# Side-chain swaps in a minibinder for a bacterial SH3 domain protein

The target is a bacterial histone acetyltransferase Rv0428c-like SH3 domain-containing protein.

Target sequence: MPPRQNAVAPGDVGKRVSFQYELPNGYVGEAVGILEAWDEPANTYLVRNRDGELVRVPALGVRYGKVIGR

Starting minibinder: SAILLPAPSDARFARRFYDELRANNLILEPESGGYVTILPDDDAELARARRVIAEAISRGNIVDARLFDSEAEADAFRRRQQ

Computed backbone of the complex, before any changes:
Amino acid sequence: MPPRQNAVAPGDVGKRVSFQYELPNGYVGEAVGILEAWDEPANTYLVRNRDGELVRVPALGVRYGKVIGR
Amino acid sequence: SAILLPAPSDARFARRFYDELRANNLILEPESGGYVTILPDDDAELARARRVIAEAISRGNIVDARLFDSEAEADAFRRRQQ
């Protein structure tokens, strides 16, 4: 298992990003898409995926985060 | 570049396969339209992705994996398969 690495910051809103993340219940998932918003009170990234769904990625759960090209 | 492969139907294999991709720090776009997409961001990522995929193919768990020069070409292929 590689170390946790998150190169995405709230200032990257509008950019295409990729997250591998985990939730407290043990779910591990991916979110790839446009970083649409940063929800500061919730400490959460909002990613709009290819299917148009808004995926909430808690920053504390990020295992790997990267800004990508399209 | 983008690699398309049919979403594995076996849940236990799918879990192991996705875990291996995650362990290799590969960008994995979740299933859309029956396919998962791997987005290698450089040659090292591409080489790692090809190794993980080749192992899965050798075990008979993946029938096909297709490399495209761009996401646009991968998207066009995906649309033709529907």
């Amino acid at each position: 298992m590689p170390p946790r690495q998150n190169a995405v910051a709230p200032g990257d809103v509008g950019k295409r990003v990729s997250f591998q993340y985990e939730l407290p219940n043990g779910y591990v998932g991916e979110a790839v898409g446009i970083l649409e918003a940063w929800d500061e009170p919730a400490n959460t990234y909002l990613v709009r995926n290819r299917d148009g769904e808004l995926v909430r990625v808690p920053a504390l759960g990020v295992r790997y985060g990267k800004v990508i090209g399209r | 570049s983008a690699i398309l492969l049919p979403a594995p139907s076996d849940a236990r294999f799918a879990r192991r396969f996705y875990d291996e991709l995650r362990a290799n720090n590969l960008i994995l776009e979740p299933e859309s339209g029956g396919y998962v997409t791997i987005l290698p961001d450089d040659d090292a990522e591409l080489a790692r992705a090809r190794r993980v995929i080749a192992e899965a193919i050798s075990r008979g768990n993946i029938v096909d994996a297709r490399l495209f020069d761009s996401e646009a070409e991968a998207d066009a292929f995906r649309r033709r398969q529907q």

All structures and outcomes here are computed predictions, and none has been checked by experiment.

## Leu4Thr + Arg48Ala

Problem: Does predicted binding go up, go down or stay flat with Leu4Thr + Arg48Ala?

Solution: Down. The swaps put a small polar residue in the binder's first strand and remove a charge from its second helix. Neither design docks reliably, so contacts cannot explain the decline. The starting sequence remains the working design.

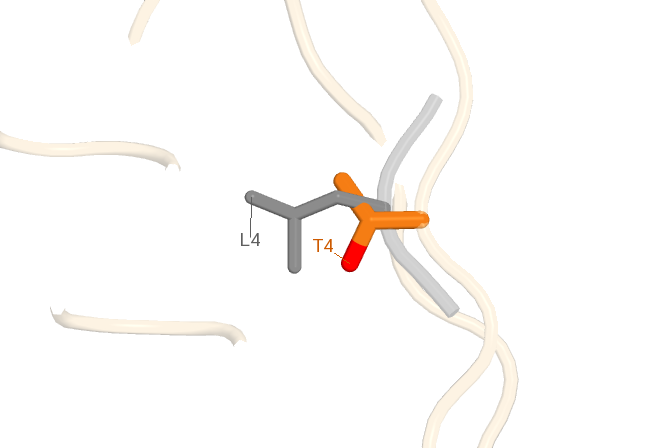
Leu4Thr, with the old side chain gray and the new one orange; target residues, blue in other close-ups, are too distant to appear. Throughout, dashed lines are the polar contacts of just the one model drawn; the text follows the consensus of the predictions, so the two can differ.

## Leu26Tyr + Glu29Asp

Problem: Is Leu26Tyr + Glu29Asp expected to bind better than the working design?

Solution: No, it is predicted to be poorer. A binder loop gains an aromatic ring, and an acid in the second strand shortens. With no dependable pose for either design, the cause is unclear. Both swaps are dropped.

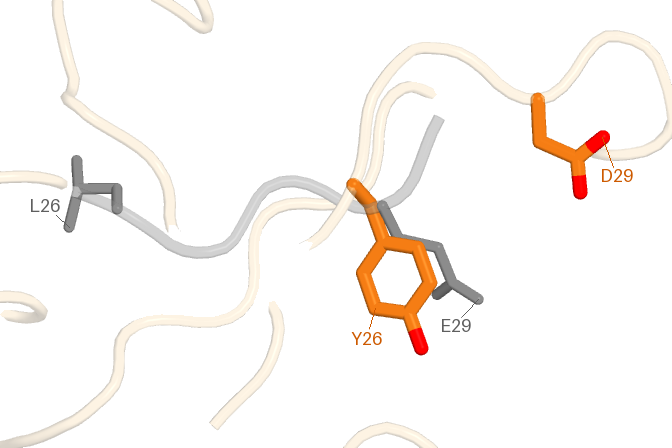
Leu26Tyr + Glu29Asp, with the old binder overlaid on the new pose and no target residue near enough to draw.

## Arg22Met + Leu28Met

Problem: Would you classify Arg22Met + Leu28Met as enhancing, reducing or neutral for predicted affinity?

Solution: Reducing. Flexible methionines replace a charge in the binder's first helix and a branched side chain in its second strand. Docking stays uncertain, and neither swap can be singled out. The pair is discarded.

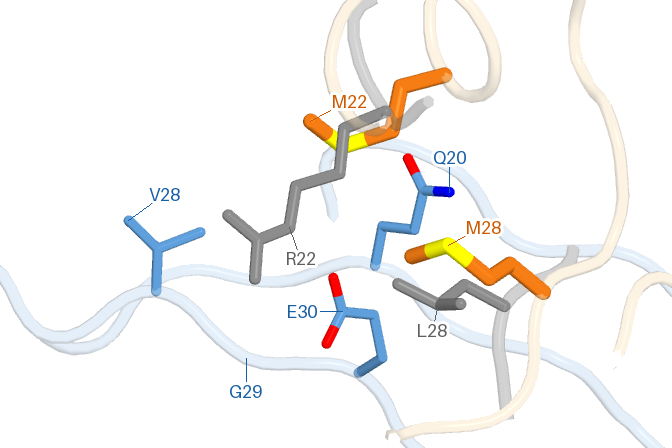
Arg22Met + Leu28Met beside target Gln20, Val28, Gly29 and Glu30.

## Arg22Leu

Problem: Does Arg22Leu weaken modelled binding?

Solution: Yes, it does. This lone swap suggests that the first helix benefits from arginine's charge or reach, although there is no trustworthy pose to reveal a partner. The binder keeps Arg22.

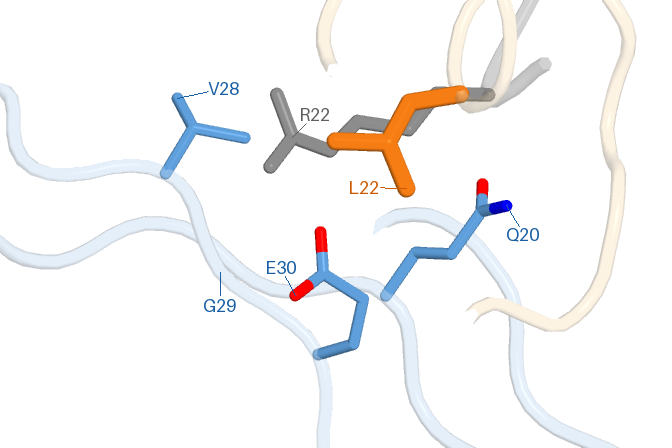
Arg22Leu with target Gln20, Val28, Gly29 and Glu30.

## Asp75Glu

Problem: What is the binding verdict on Asp75Glu?

Solution: Unfavorable, with weaker binding predicted. This acid in the binder's third helix keeps its charge and grows by one carbon. The complex remains too uncertain to show why that matters, and Asp75 stays.

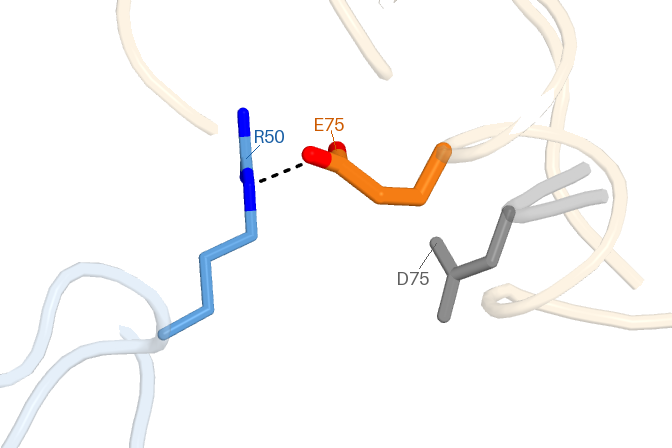
Asp75Glu beside target Arg50.

## Leu28Phe

Problem: Up, down or flat: where does Leu28Phe take predicted binding?

Solution: Up. The binder now adopts a credible pose, with Phe28 in its second strand resting against target Glu30. The broad ring plausibly covers the glutamate's carbon stem better than leucine can. This mutant becomes the working design.

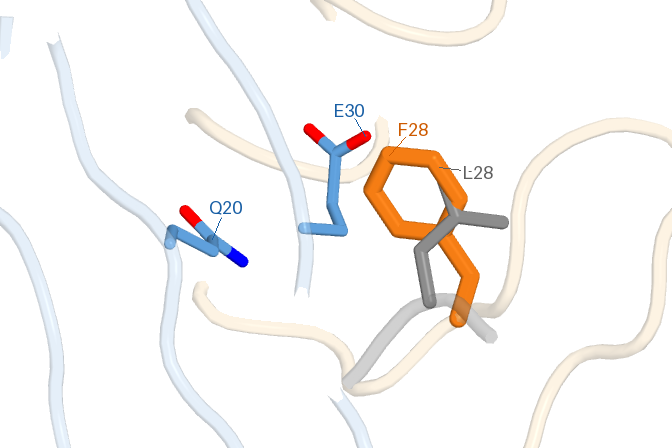
Leu28Phe with target Gln20 and Glu30.

## Phe28Tyr

Problem: Could you check whether Phe28Tyr is a better predicted binder than the working design?

Solution: No, it is predicted to be far poorer. Where phenylalanine lies against target Glu30, tyrosine leaves the binder without a reliable pose. The only addition is a hydroxyl, which may lack room or a hydrogen-bond partner. The binder retains Phe28.

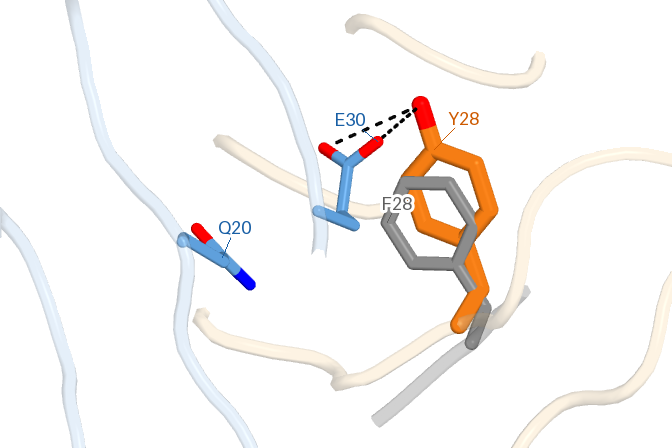
Phe28Tyr with target Gln20 and Glu30.

## Pro30Arg + Ser32Lys

Problem: Is Pro30Arg + Ser32Lys computed to be affinity-enhancing, affinity-reducing or neutral?

Solution: Affinity-enhancing, by prediction. Pro30 in the binder's second strand only grazes target Glu30, whereas arginine forms a salt bridge with it and a hydrogen bond to the backbone of target Val28. In the following loop, Ser32 brushes target Arg50 and Asp51, while lysine lies against Asp51 and pairs with target Glu53.

Nearby, binder Glu29 loses its packing against target Arg50. Binder Glu31 gains a salt bridge to that arginine but comes close to the like-charged Asp51. Long positive side chains appear to suit these target acids, though the swaps' separate shares are unknown. Both are carried forward.

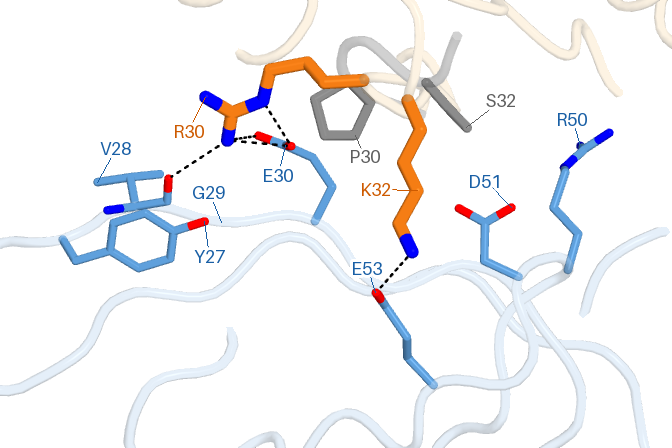
Pro30Arg + Ser32Lys among target residues including Val28, Glu30, Arg50, Asp51 and Glu53.

## Asn25Arg

Problem: Does Asn25Arg weaken predicted binding?

Solution: No, it greatly strengthens it in the model. Asn25, in a binder loop, contacts target Tyr64. Arginine keeps that contact, adds packing against target Pro2 and hydrogen-bonds to the backbone of target Pro3. Its length probably lets it engage the target's N-terminal segment as well. Arg25 joins the working design.

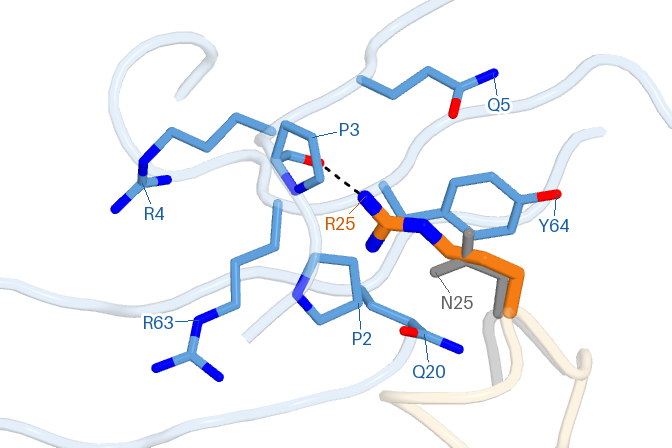
Asn25Arg with target residues including Pro2, Pro3 and Tyr64.

## Lys32Arg

Problem: What is the verdict on Lys32Arg?

Solution: Indifferent, with no real change in predicted binding. Lysine in this binder loop forms a salt bridge with target Glu53, and arginine reaches target Asp51 too. The extra pairing may only repay the cost of shedding water. Lysine stays.

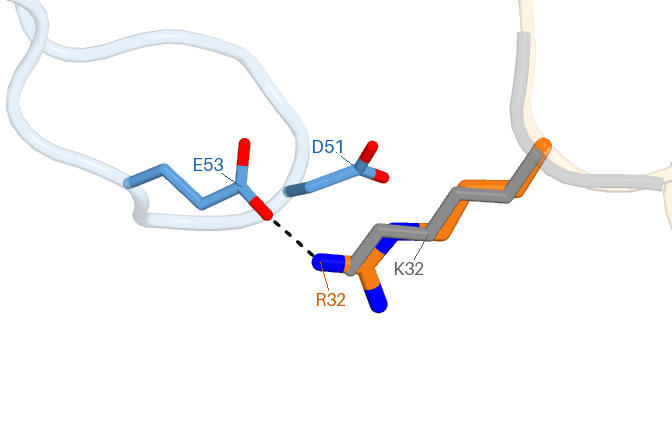
Lys32Arg beside target Asp51 and Glu53.

## Ala23Arg + Ile27Ala

Problem: Is modelled binding up, down or flat with Ala23Arg + Ile27Ala?

Solution: Down, by a large margin. Binder Ile27, in the loop before the second strand, nestles against target Ser18, Val32 and Ile68; alanine merely skims the first two. Position 23 in the first helix hardly meets target Pro2 with either side chain. Binder Arg30 loses its hydrogen bond to target Val28 as binder Arg22 gains one, and binder Glu31 no longer sits close to target Asp51.

Lost hydrophobic packing is a plausible cause, but the paired swaps prevent a firm attribution. Neither is kept.

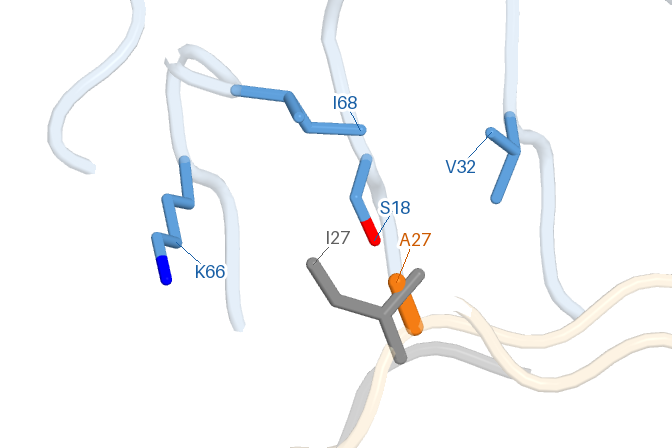
Ile27Ala with target Ser18, Val32, Lys66 and Ile68.

## Phe28Val

Problem: Would you expect Phe28Val to bind better than the working design?

Solution: No, it is a much poorer binder in the prediction. Valine only grazes target Glu30 and Val32, and binder Arg30 loses its hydrogen bond to target Val28. New contacts from binder Arg22 to target Glu30, and from binder Glu29 to target Arg16 and Arg50, do not compensate. Valine seems too short to replace the ring, so Phe28 stays.

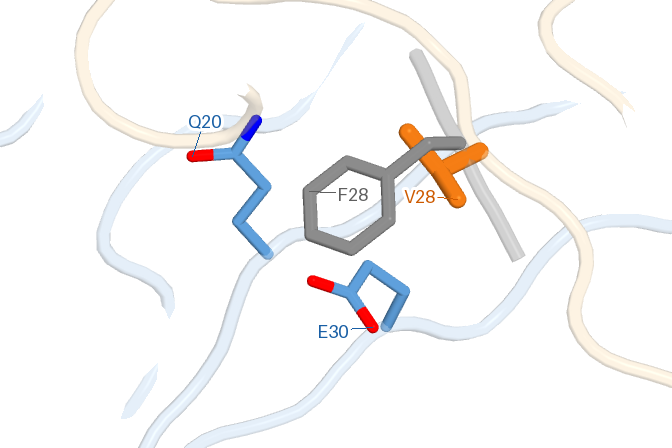
Phe28Val with target Gln20 and Glu30.

## Glu31Leu + Leu39Ile

Problem: How would you class Glu31Leu + Leu39Ile for predicted affinity: enhancing, reducing or neutral?

Solution: Enhancing. In the binder's second strand, Leu31 trades glutamate's salt bridge with target Arg50 for packing against it, and removes a negative charge beside target Asp51. Binder Lys32 gains packing and a backbone hydrogen bond with Asp51, while binder Asp75 loses its salt bridge to Arg50. At binder loop position 39, faint contacts with target Arg16 and Val32 persist, and the one with Arg50 disappears.

Relief of repulsion may explain the gain, though neither swap is tested alone. Both enter the working design.

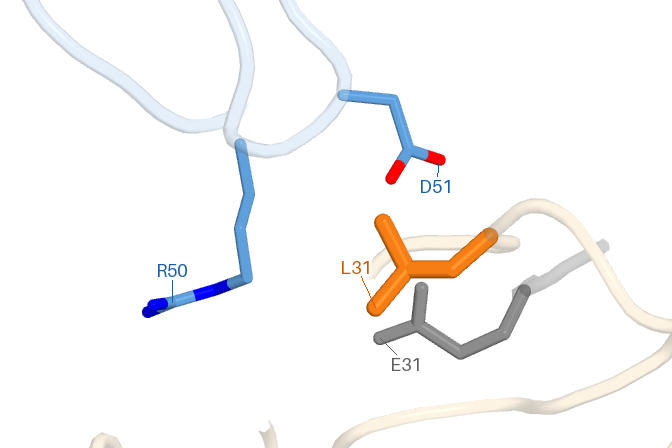
Glu31Leu beside target Arg50 and Asp51.

## Asp10Ser

Problem: Does Asp10Ser weaken computed binding?

Solution: No, predicted binding looks unaffected. Neither side chain at this binder loop position makes lasting contact with the target, which fits the result. The swap is left out.

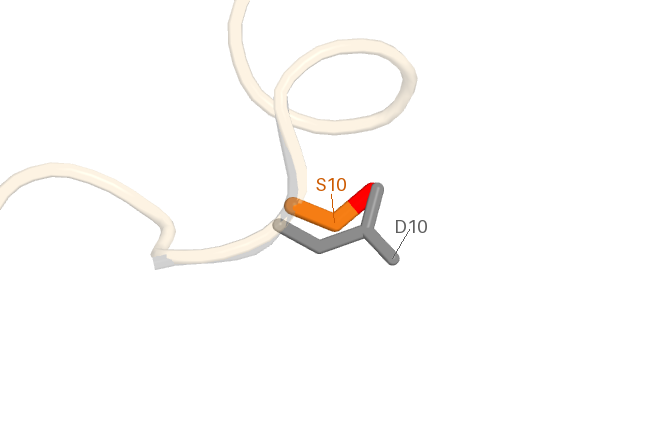
Asp10Ser, with no target residue close enough to show.

## Leu31Lys

Problem: What binding verdict does Leu31Lys receive?

Solution: Indifferent, with about the same predicted affinity. Packing against target Arg50 gives way to a salt bridge with target Asp51, and binder Lys32 loses its hold on that aspartate. Binder Glu71 slips from a salt bridge with Arg50 to simple packing, while binder Arg25 and Glu29 gain hydrogen bonds to target Gln5 and the target Val32 backbone, respectively. Gains and losses apparently cancel, and leucine remains.

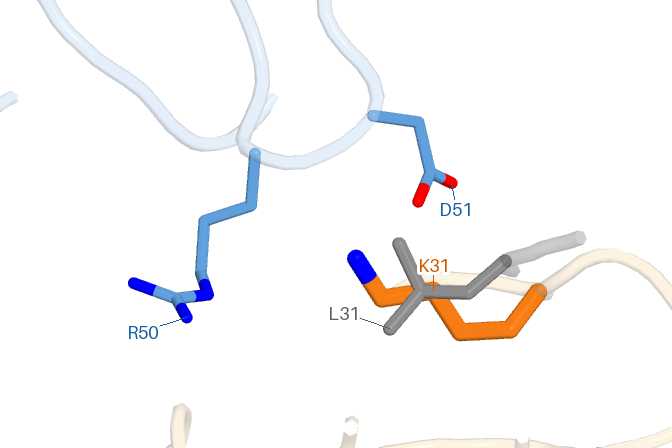
Leu31Lys beside target Arg50 and Asp51.

## Lys32Thr

Problem: Does Lys32Thr send predicted binding up or down, or leave it flat?

Solution: Flat. Threonine preserves this binder loop's packing and backbone hydrogen bond with target Asp51, and adds a side-chain hydrogen bond to it. A positive charge therefore seems dispensable here in the working design, which stays unchanged.

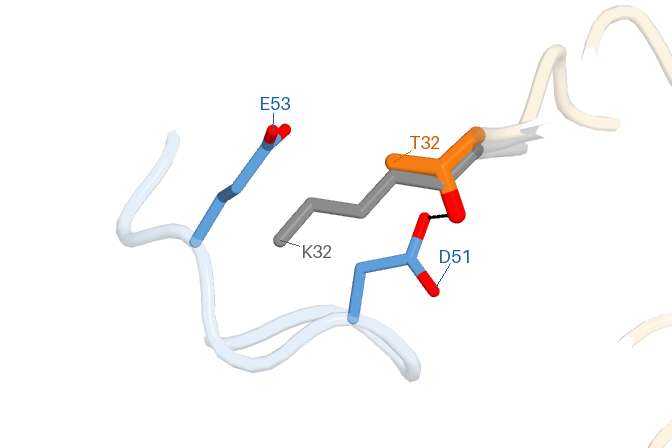
Lys32Thr with target Asp51 and Glu53.

## The resulting design and the target's preferences

The best design overall carries Asn25Arg + Leu28Phe + Pro30Arg + Glu31Leu + Ser32Lys + Leu39Ile. It has a confidently modelled interface and is predicted to bind far better than the start.

Final sequence: SAILLPAPSDARFARRFYDELRANRLIFERLKGGYVTIIPDDDAELARARRVIAEAISRGNIVDARLFDSEAEADAFRRRQQ

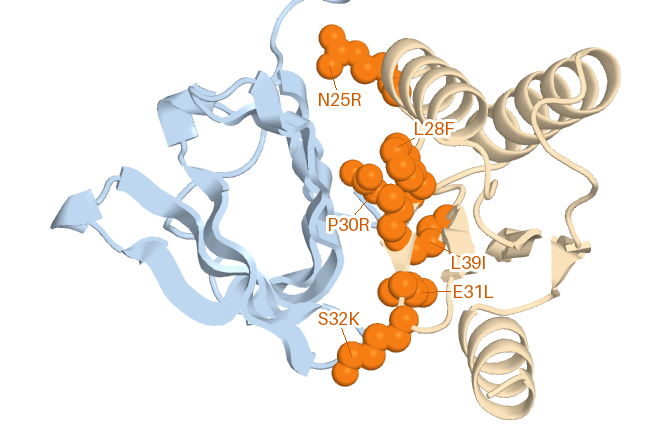
The whole final complex, with the target pale blue, the binder pale orange and side chains that differ from the start as orange spheres.

The predictions favor an interface centered on binder positions 22 to 32. Position 28 prefers phenylalanine against target Glu30, and position 25 prefers arginine reaching target Pro2, Pro3 and Tyr64. Arginines at 22 and 30 both pair with target Glu30, while hydrophobic Ile27 covers target Val32 and Ile68. The evidence for positions 27 and 30 comes only from paired swaps.

Binder positions 31 and 32 are more tolerant, accepting leucine or lysine at the first and lysine, arginine or threonine at the second. Further modelled salt bridges, whose individual value is untested, link binder Asp41 and Glu45 to target Lys66, binder Glu29 and Glu71 to target Arg50, and binder Arg78 and Arg79 to target Asp51.

On the binder, the predictions argue against shrinking Phe28, adding a hydroxyl to it or making position 22 hydrophobic. More tentatively, they disfavor trimming Ile27 or placing an acid at position 31, next to target Asp51.